User: How does this starting nanobody sit on its target, bacterial pseudoazurin?
Target: MKKYLTKTLFLVVCAFSVVSHAAEHTVKMLNSGKNGSMVFEPAVLKVSVGDTVKFEATDGGHNSASIPGLIPAGAKAWQGNLNQDIAVKFDKEGVYVYQCTPHVVLAMVGVVVVGDATNLEEIKQSSAQLQKSFVMNQDRLGTYLATLK
Nanobody: QVQLVESGGGLVQAGDSLTLSCAASGRTSGVWTLGWFRQHPGKEREFVASIIVVDGFKYYADSVKGRFTISRDDVKNMVYLQMNSLKPEDTAVYYCAAIRLDPGDERGLPKVYWGQGTQVTVSS

Folding the sequences together gives this model.
């Protein structure tokens, strides 16, 4: 009489609880960087909904301010003071274009993408007049936006 | 209403110094940057130096850093560009500019006011 020993394989399913934590990102405000003079670095930053971006006053004489009409509808605007860090929480999905207020005509601008770039075509159209106002680096913002899908 | 008048250009030798002046009047309230740009023959206008009115922070193009100094006299409404150790590549028409991010209208577009320019020629 052969006893068939049924080895019950206990598959231990470890349910790893993925706790989603909001991340903090840093953007430096620079007199000179990888993309030339008067830049934010990184210039194009992808983040998740609920993340925070710290705009760091690395070099003096800069701020970070959202550009009216170049953020998602219903998104919260921001305006940092010169020479001061500002942390901004992003709760609304889409493309945000922002500036250094005194240097915007030098194309000191940056882009934050929160989740999907849902308003990208609107931003491309709405930023056209601003881009024409740049006295140098006129293609900079268009180049940044062209990296997005 | 915003008026910018440059002076002080001329012909100098390599290694010389020159001071450009700009009488800048008629600015209203708002965020202002004053600056100098230059245009080489056959090229686009390029940034040289700027000064933020509210806090006096100064910025320079890499090509002029350490040689040029921007300054301002609030009482006289003057902007200066001190140019030291001039090189033939500094030959250009130099323009004073007043830059307002917050235009008097509600469109929020930056506005640049230009002077007529002053010629600087540096002989080798």
């Amino acid at each position: 009489m052969k006893k068939y020993l049924t080895k019950t394989l206990f598959l231990v399913v470890c349910a790893f609880s993925v706790v989603s934590h909001a991340a903090e990102h840093t953007v430096k405000m620079l007199n000179s960087g990888k993309n030339g003079s008067m830049v934010f670095e990184p210039a194009v930053l992808k983040v998740s909904v609920g993340d925070t971006v710290k705009f760091e006053a690395t070099d003096g004489g800069h701020n970070s301010a959202s550009i009216p009409g170049l953020i998602p509808a219903g998104a919260k605007a921001w305006q940092g003071n010169l020479n001061q860090d500002i942390a901004v929480k992003f709760d609304k999905e889409g493309v945000y274009v922002y500036q250094c207020t005194p240097h915007v005509v030098l194309a000191m601008v940056g882009v934050v993408v929160v989740g999907d770039a849902t308003n990208l075509e609107e931003i491309k159209q709405s930023s056209a007049q601003l881009q024409k106002s740049f006295v140098m680096n006129q293609d900079r913002l268009g180049t940044y936006l062209a990296t997005l899908k | 209403q915003v008026q910018l008048v440059e002076s002080g250009g001329g012909l100098v030798q390599a290694g010389d110094s020159l001071t450009l002046s700009c009488a800048a009047s008629g600015r209203t309230s708002g965020v202002w940057t004053l600056g100098w740009f230059r245009q080489h023959p056959g090229k686009e206008r390029e940034f040289v130096a700027s000064i933020i009115v509210v806090d006096g922070f100064k910025y320079y193009a890499d090509s002029v850093k350490g040689r040029f100094t921007i300054s301002r006299d609030d009482v006289k409404n003057m902007v200066y560009l001190q140019m030291n150790s001039l090189k033939p590549e500094d030959t250009a028409v130099y323009y004073c500019a007043a830059i307002r991010l917050d235009p008097g209208d509600e469109r929020g577009l930056p506005k640049v006011y230009w002077g007529q320019g002053t010629q600087v020629t540096v002989s080798s």

Expert: All structures and outcomes here are computed, not measured. Numbering runs sequentially along each chain, without an antibody scheme. The binder's CDR1 meets target Thr101 and Pro102, while CDR2 lies against the loop around target Gly60 and Gly61. CDR3 covers target Val104 and Val105 and reaches a helix at Gln129, Leu130 and Ser133. Framework aromatics rest on target Leu106, Val135 and Met136.

User: What does D55R + L109K do as a first step?

Expert: It ranks worse, so the start remains the baseline. Binder Asp55 hydrogen-bonds to target Asn83, and binder Leu109 lies against target Gln129 and Leu130. Positive charges might disturb either contact, but the variant cannot be placed reliably.

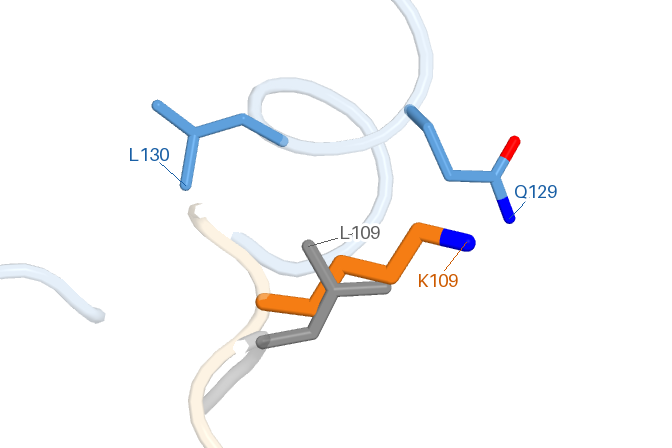
L109K near target Gln129 and Leu130, with the old side chain gray, the new one orange and target residues blue. Each close-up shows one of several predicted models, with close polar atoms joined by dashes; only those that persist from model to model count as bonds in the text.

User: And I99V + L109E + P110H?

Expert: Predicted affinity falls, and the baseline stays. Binder Ile99 and Pro110 both touch target Val105, with Pro110 also reaching Val104, Leu130 and Ser133. The new pose is uncertain, but a shorter side chain and two polar ones plausibly cover this greasy patch less well.

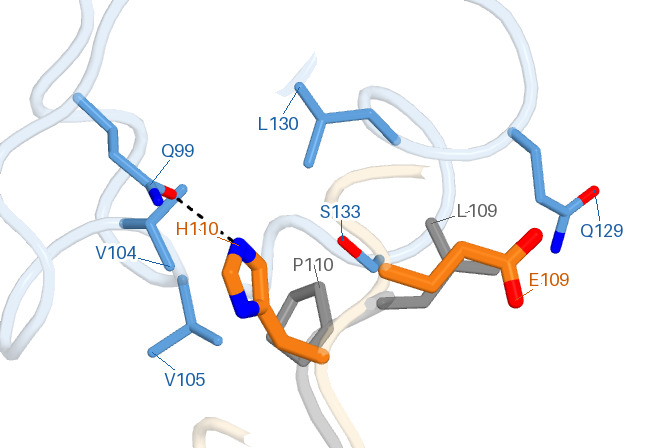
P110H and L109E with target Val104, Val105, Gln129, Leu130 and Ser133.

User: How does I52L + I99R fare?

Expert: It ranks far lower and is dropped. Binder Ile52 originally touches target Gly61 and Pro102. Arginine at 99 would bring a charge beside target Val105, which could be costly, though there is no dependable pose to check.

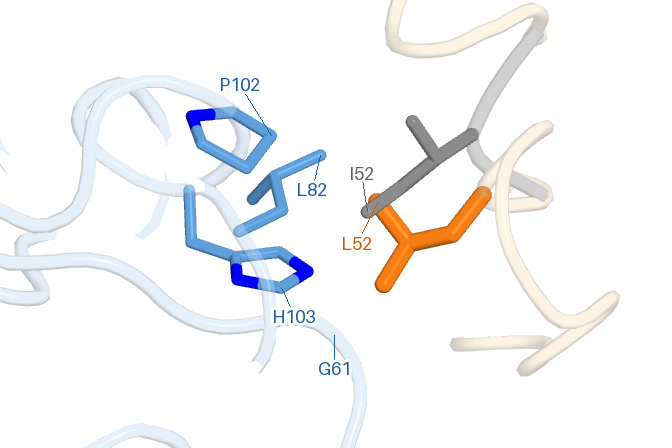
I52L among target Gly61, Leu82, Pro102 and His103.

User: What about V31I + T33S + D55H?

Expert: These replacements are predicted to be harmful and are not kept. In the baseline, binder Val31 touches target Thr101, while binder Thr33 and Asp55 hydrogen-bond to the target's Pro102 backbone and Asn83, respectively. The variant's placement is too uncertain to say which contact suffers.

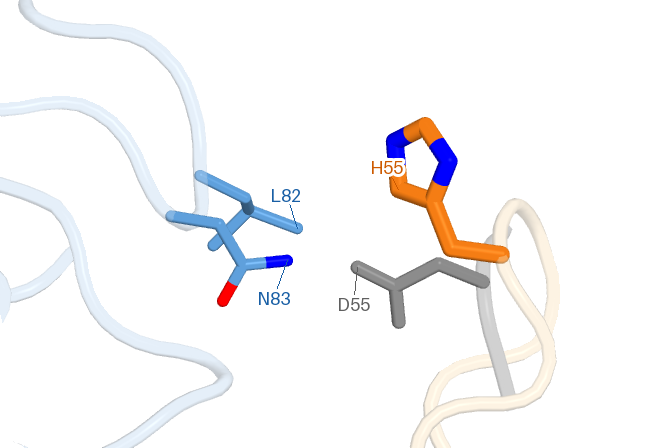
D55H beside target Leu82 and Asn83.

User: What happens with T33R + Y59E + L109Y?

Expert: Predicted affinity falls sharply, leaving the baseline in place. Binder Tyr59 spans target Asn31, Met38, His62 and His103 and hydrogen-bonds to the Gly60 and Gly61 backbone. Glutamate could hardly match that ring's broad surface, although with three replacements and no reliable pose, the cause remains open.

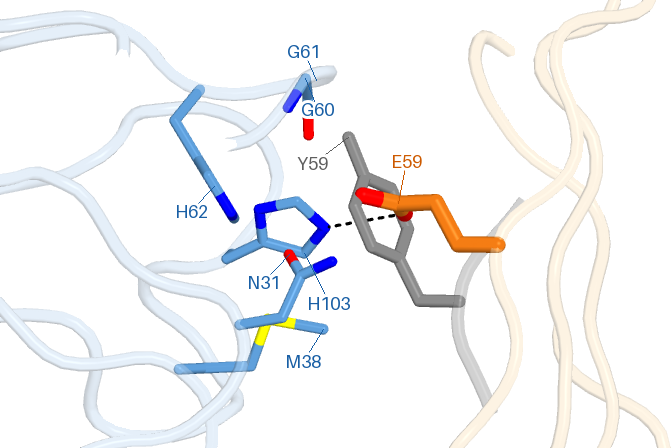
Y59E with target Asn31, Met38, Gly60, Gly61, His62 and His103.

User: And S29D + F57Y + L101Y?

Expert: This ranks better and becomes the baseline. Binder Tyr57 keeps phenylalanine's contact with target Gly60 and Gly61, gives up Asn83, and adds hydrogen bonds to Asn31 and the Gly60 backbone. Binder Tyr101 retains target Thr101 but loses Val104, while position 29 has no lasting contact either way. The new bonds may help, but no replacement is isolated.

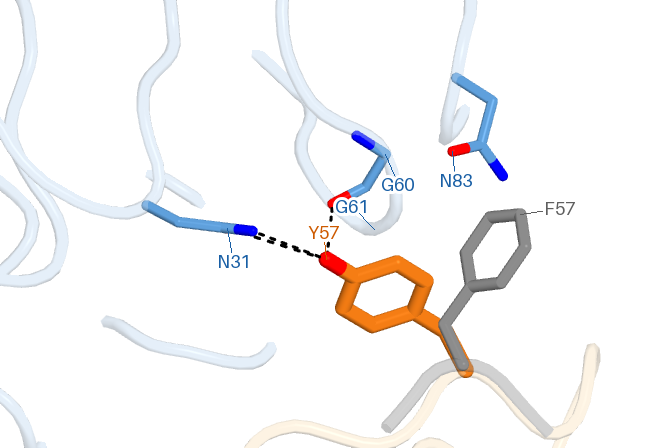
F57Y with target Asn31, Gly60, Gly61 and Asn83.

User: What does Y57L + P110E give?

Expert: It ranks far worse and is discarded. Leucine lacks the ring and hydroxyl that binder Tyr57 presents to the target's glycine loop, and Glu110 would put a charge near target Val104 and Val105. Either could hurt, but the modelled pose is unreliable.

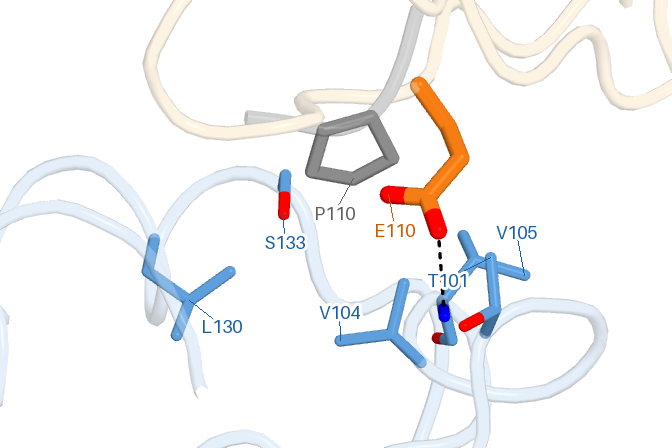
P110E with target Thr101, Val104, Val105, Leu130 and Ser133.

User: How about S50A + I99T?

Expert: The pair ranks lower, so the baseline holds. Binder position 50 loses its faint contact with target His103. Binder Thr99 still touches target Val105, but the pose shifts, and binder Phe37 and Phe47 leave target Leu106. A smaller, more polar residue at 99 may seat the binder less well.

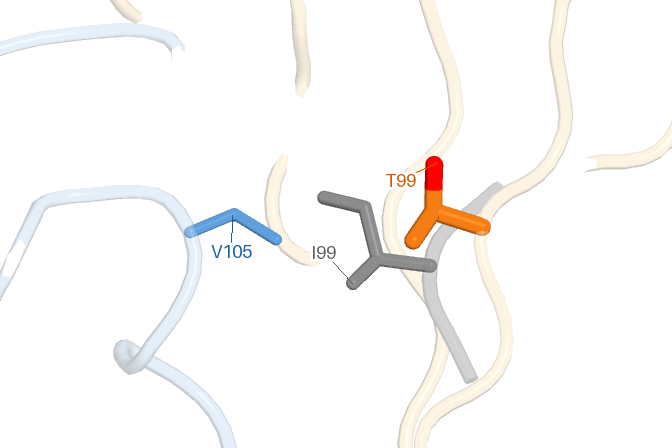
I99T beside target Val105.

User: What follows from D55E + P103G?

Expert: Predicted affinity rises, and both replacements carry forward. Binder position 55 trades its hydrogen bond with target Asn83 for contact with Leu82, perhaps through glutamate's longer reach. Binder Tyr59 exchanges bonds to target Asn31 and Ser37 for bonds to the Gly60 and Gly61 backbone. Binder position 103 has no stable contact in either form here, though glycine may let CDR3 relax.

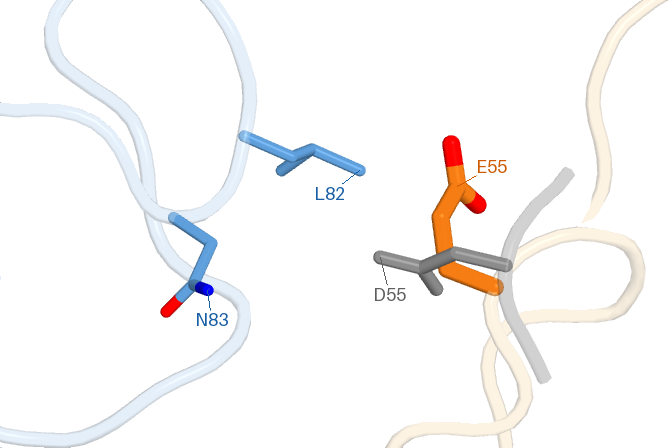
D55E beside target Leu82 and Asn83.

User: And Y57H + P110L?

Expert: That step ranks far lower and is set aside. Binder His57 stays on the target's glycines, bonding to the Gly60 backbone, but loses the bond to Asn83 that Tyr57 makes in this baseline. Binder Tyr59 loses its backbone bonds too. Binder Leu110 keeps target Val104 and Val105 and adds Ser133, but may lack proline's ability to brace the loop.

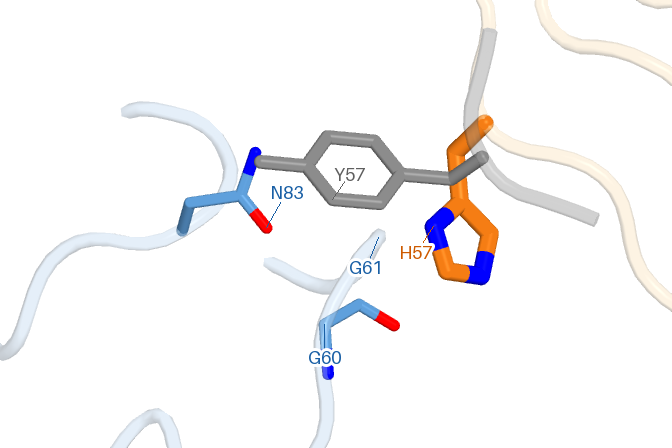
Y57H with target Gly60, Gly61 and Asn83.

User: What is the effect of V54E + D105E?

Expert: It is predicted to be helpful, giving a new baseline. Binder position 54 has no persistent contact before or after, and binder Glu105 only grazes target Pro68. Elsewhere, binder Phe47 gains target Met38, binder Leu109 regains target Gln129, and binder Thr33 loses its hydrogen bond. The replacements' own contacts do not explain the gain.

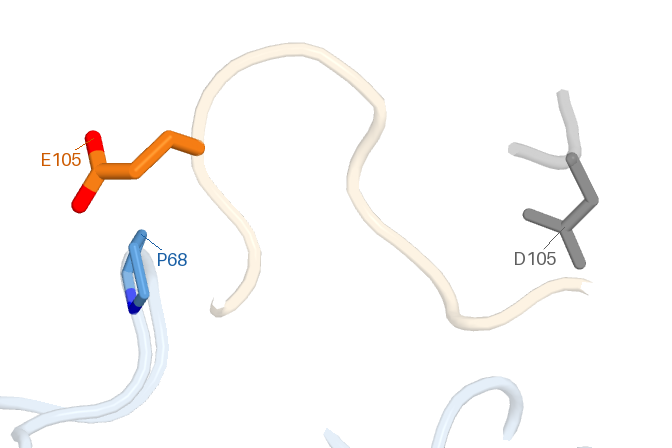
D105E near target Pro68, with the old binder laid onto the new pose.

User: How does G108Y + V112I compare?

Expert: It ranks worse and is not adopted. Binder Tyr108 reaches target Pro68, where glycine had no lasting contact. However, binder Val112 sits against target Val105 and Val135, whereas Ile112 only brushes Val135. The larger side chain may fit poorly there, or Tyr108 may distort the loop.

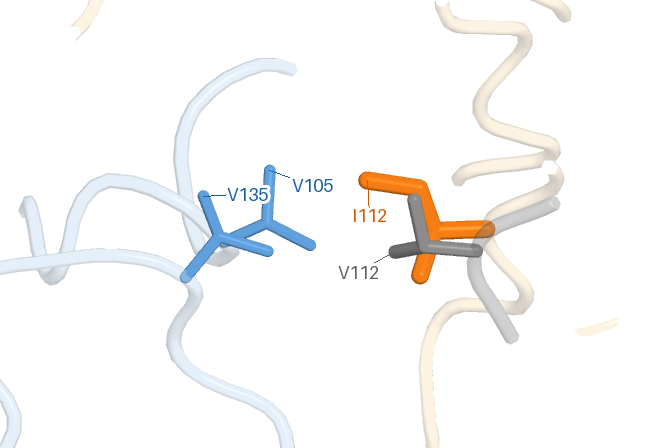
V112I with target Val105 and Val135.

User: And Y101R + G104N?

Expert: Predicted affinity falls steeply, so the baseline stands. Binder Tyr101 now hydrogen-bonds to target Gln99 and touches Thr101 and Val104, while arginine keeps only Thr101. Binder Asn104 also loses glycine's light touch on target Pro68. The ring and hydroxyl may suit this partly polar surface better than a flexible, charged chain.

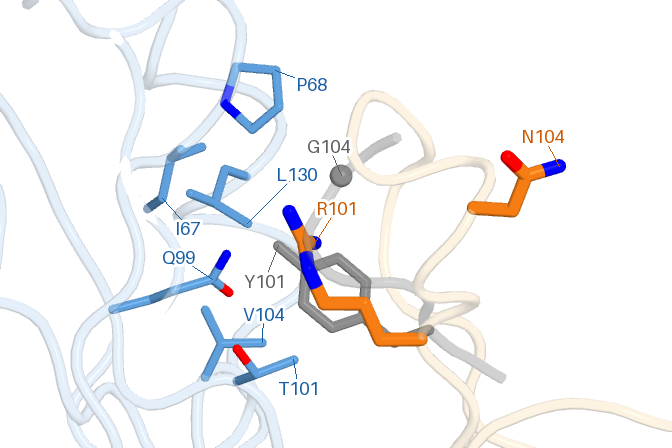
Y101R and G104N with target Pro68, Gln99, Thr101 and Val104.

User: What about D102N + G103P?

Expert: This ranks far worse and is left behind. Binder position 102 makes no stable contact either way. Binder Gly103 now forms a backbone hydrogen bond with target Gln99, whereas proline merely skims Gln79. Proline's rigid ring and missing amide hydrogen could explain the lost bond.

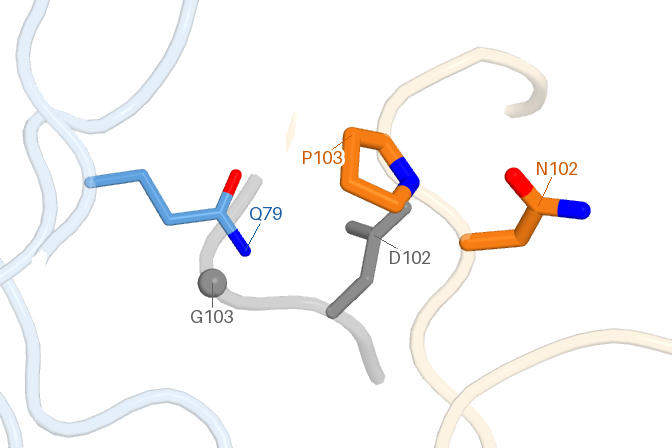
G103P and D102N near target Gln79, with the old binder laid onto the new pose.

User: What comes of I52Y + Y59V?

Expert: The combination is predicted to be harmful, and the baseline is unchanged. Binder Tyr52 keeps isoleucine's contacts with target Leu82 and Pro102, adding His103 and a bond to the Gly61 backbone. Binder Val59 loses tyrosine's bond to that backbone and only skims its neighbors. The new ring apparently cannot make up for the lost one.

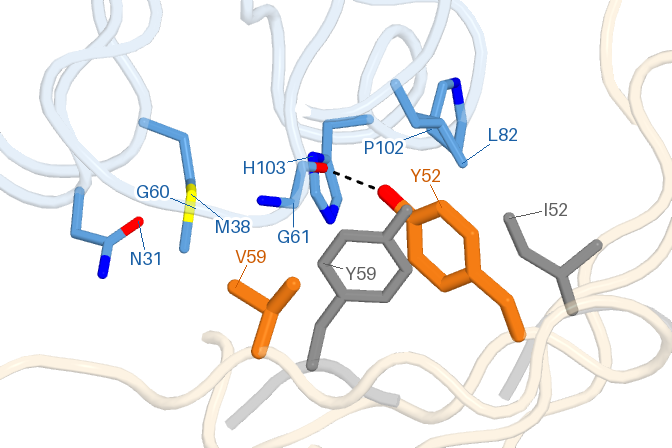
Y59V and I52Y with target Met38, Gly60, Gly61, Leu82, Pro102 and His103.

User: And Y101F + G103N?

Expert: It ranks lower, so neither replacement stays. Binder Phe101 touches target Thr101 and Pro102 but lacks the hydroxyl to bond with Gln99. Binder Asn103 loses glycine's bond to the same residue and just brushes target Gln79 and Thr101. Letting go of target Gln99 is a plausible cause.

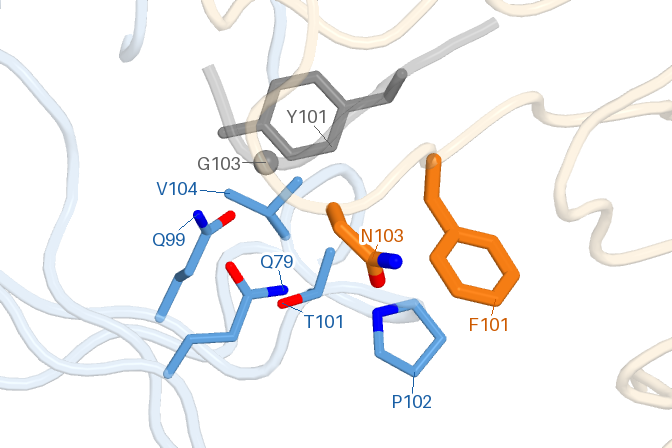
Y101F and G103N with target Gln79, Gln99, Thr101, Pro102 and Val104.

User: What does T33S + I52L do?

Expert: It ranks higher and becomes the baseline. Binder position 33 has no lasting contact before or after. Binder Leu52 keeps target Pro102 but loses Leu82, while binder Asp62 gains a hydrogen bond to target Ser32. That bond also appears in the previous, lower-ranked step, so the contacts explain little. Both replacements occurred earlier in discarded combinations, showing that a group's outcome need not apply to each member.

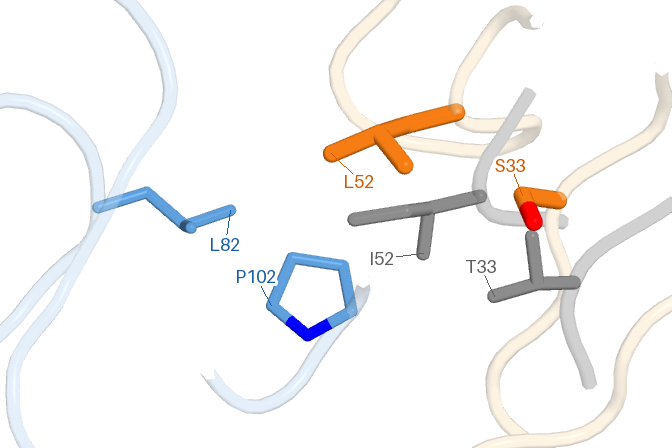
I52L and T33S near target Leu82 and Pro102.

User: Which design is best overall?

Expert: The current baseline, which ranks far better than the start and has a confidently predicted interface. It carries S29D + T33S + I52L + V54E + D55E + F57Y + L101Y + P103G + D105E.
Final sequence: QVQLVESGGGLVQAGDSLTLSCAASGRTDGVWSLGWFRQHPGKEREFVASILVEEGYKYYADSVKGRFTISRDDVKNMVYLQMNSLKPEDTAVYYCAAIRYDGGEERGLPKVYWGQGTQVTVSS

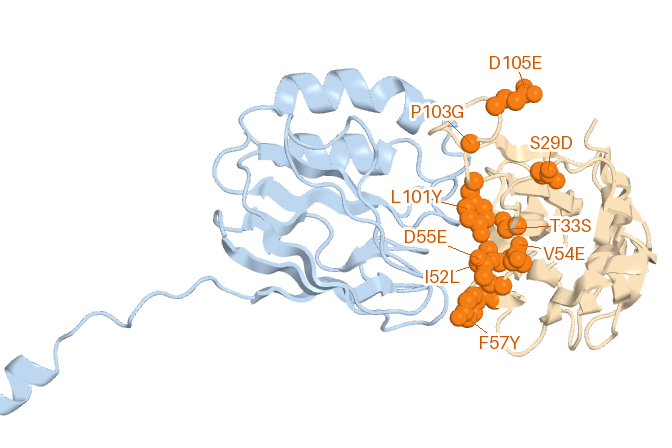
The final complex, with the target pale blue, the binder pale orange and side chains that differ from the start as orange spheres.

User: So what does this target want from a binder?

Expert: The predictions favor nonpolar cover for its hydrophobic patch. Binder Ile99, Pro110 and Val112 meet target Val105, binder Leu109 reaches the helix, and framework Phe37, Phe47 and Trp114 together cover target Leu106, Val135 and Met136.

Around the target's glycine loop, they favor tyrosines at binder positions 57 and 59, which offer both a broad ring and a hydrogen-bonding group. Nearby, binder Leu52 meets target Pro102 and binder Glu55 meets target Leu82. CDR3 does best with Tyr101 against target Thr101 and a flexible Gly103, although their bonds to target Gln99 do not appear in the final model.

The predictions discourage charges at binder positions 99, 109 and 110, positive charge at 55 or 101, smaller side chains at 57, 59 or 99, and giving up Pro110 or Gly103. Because every step combines replacements, these preferences for individual positions remain inferences.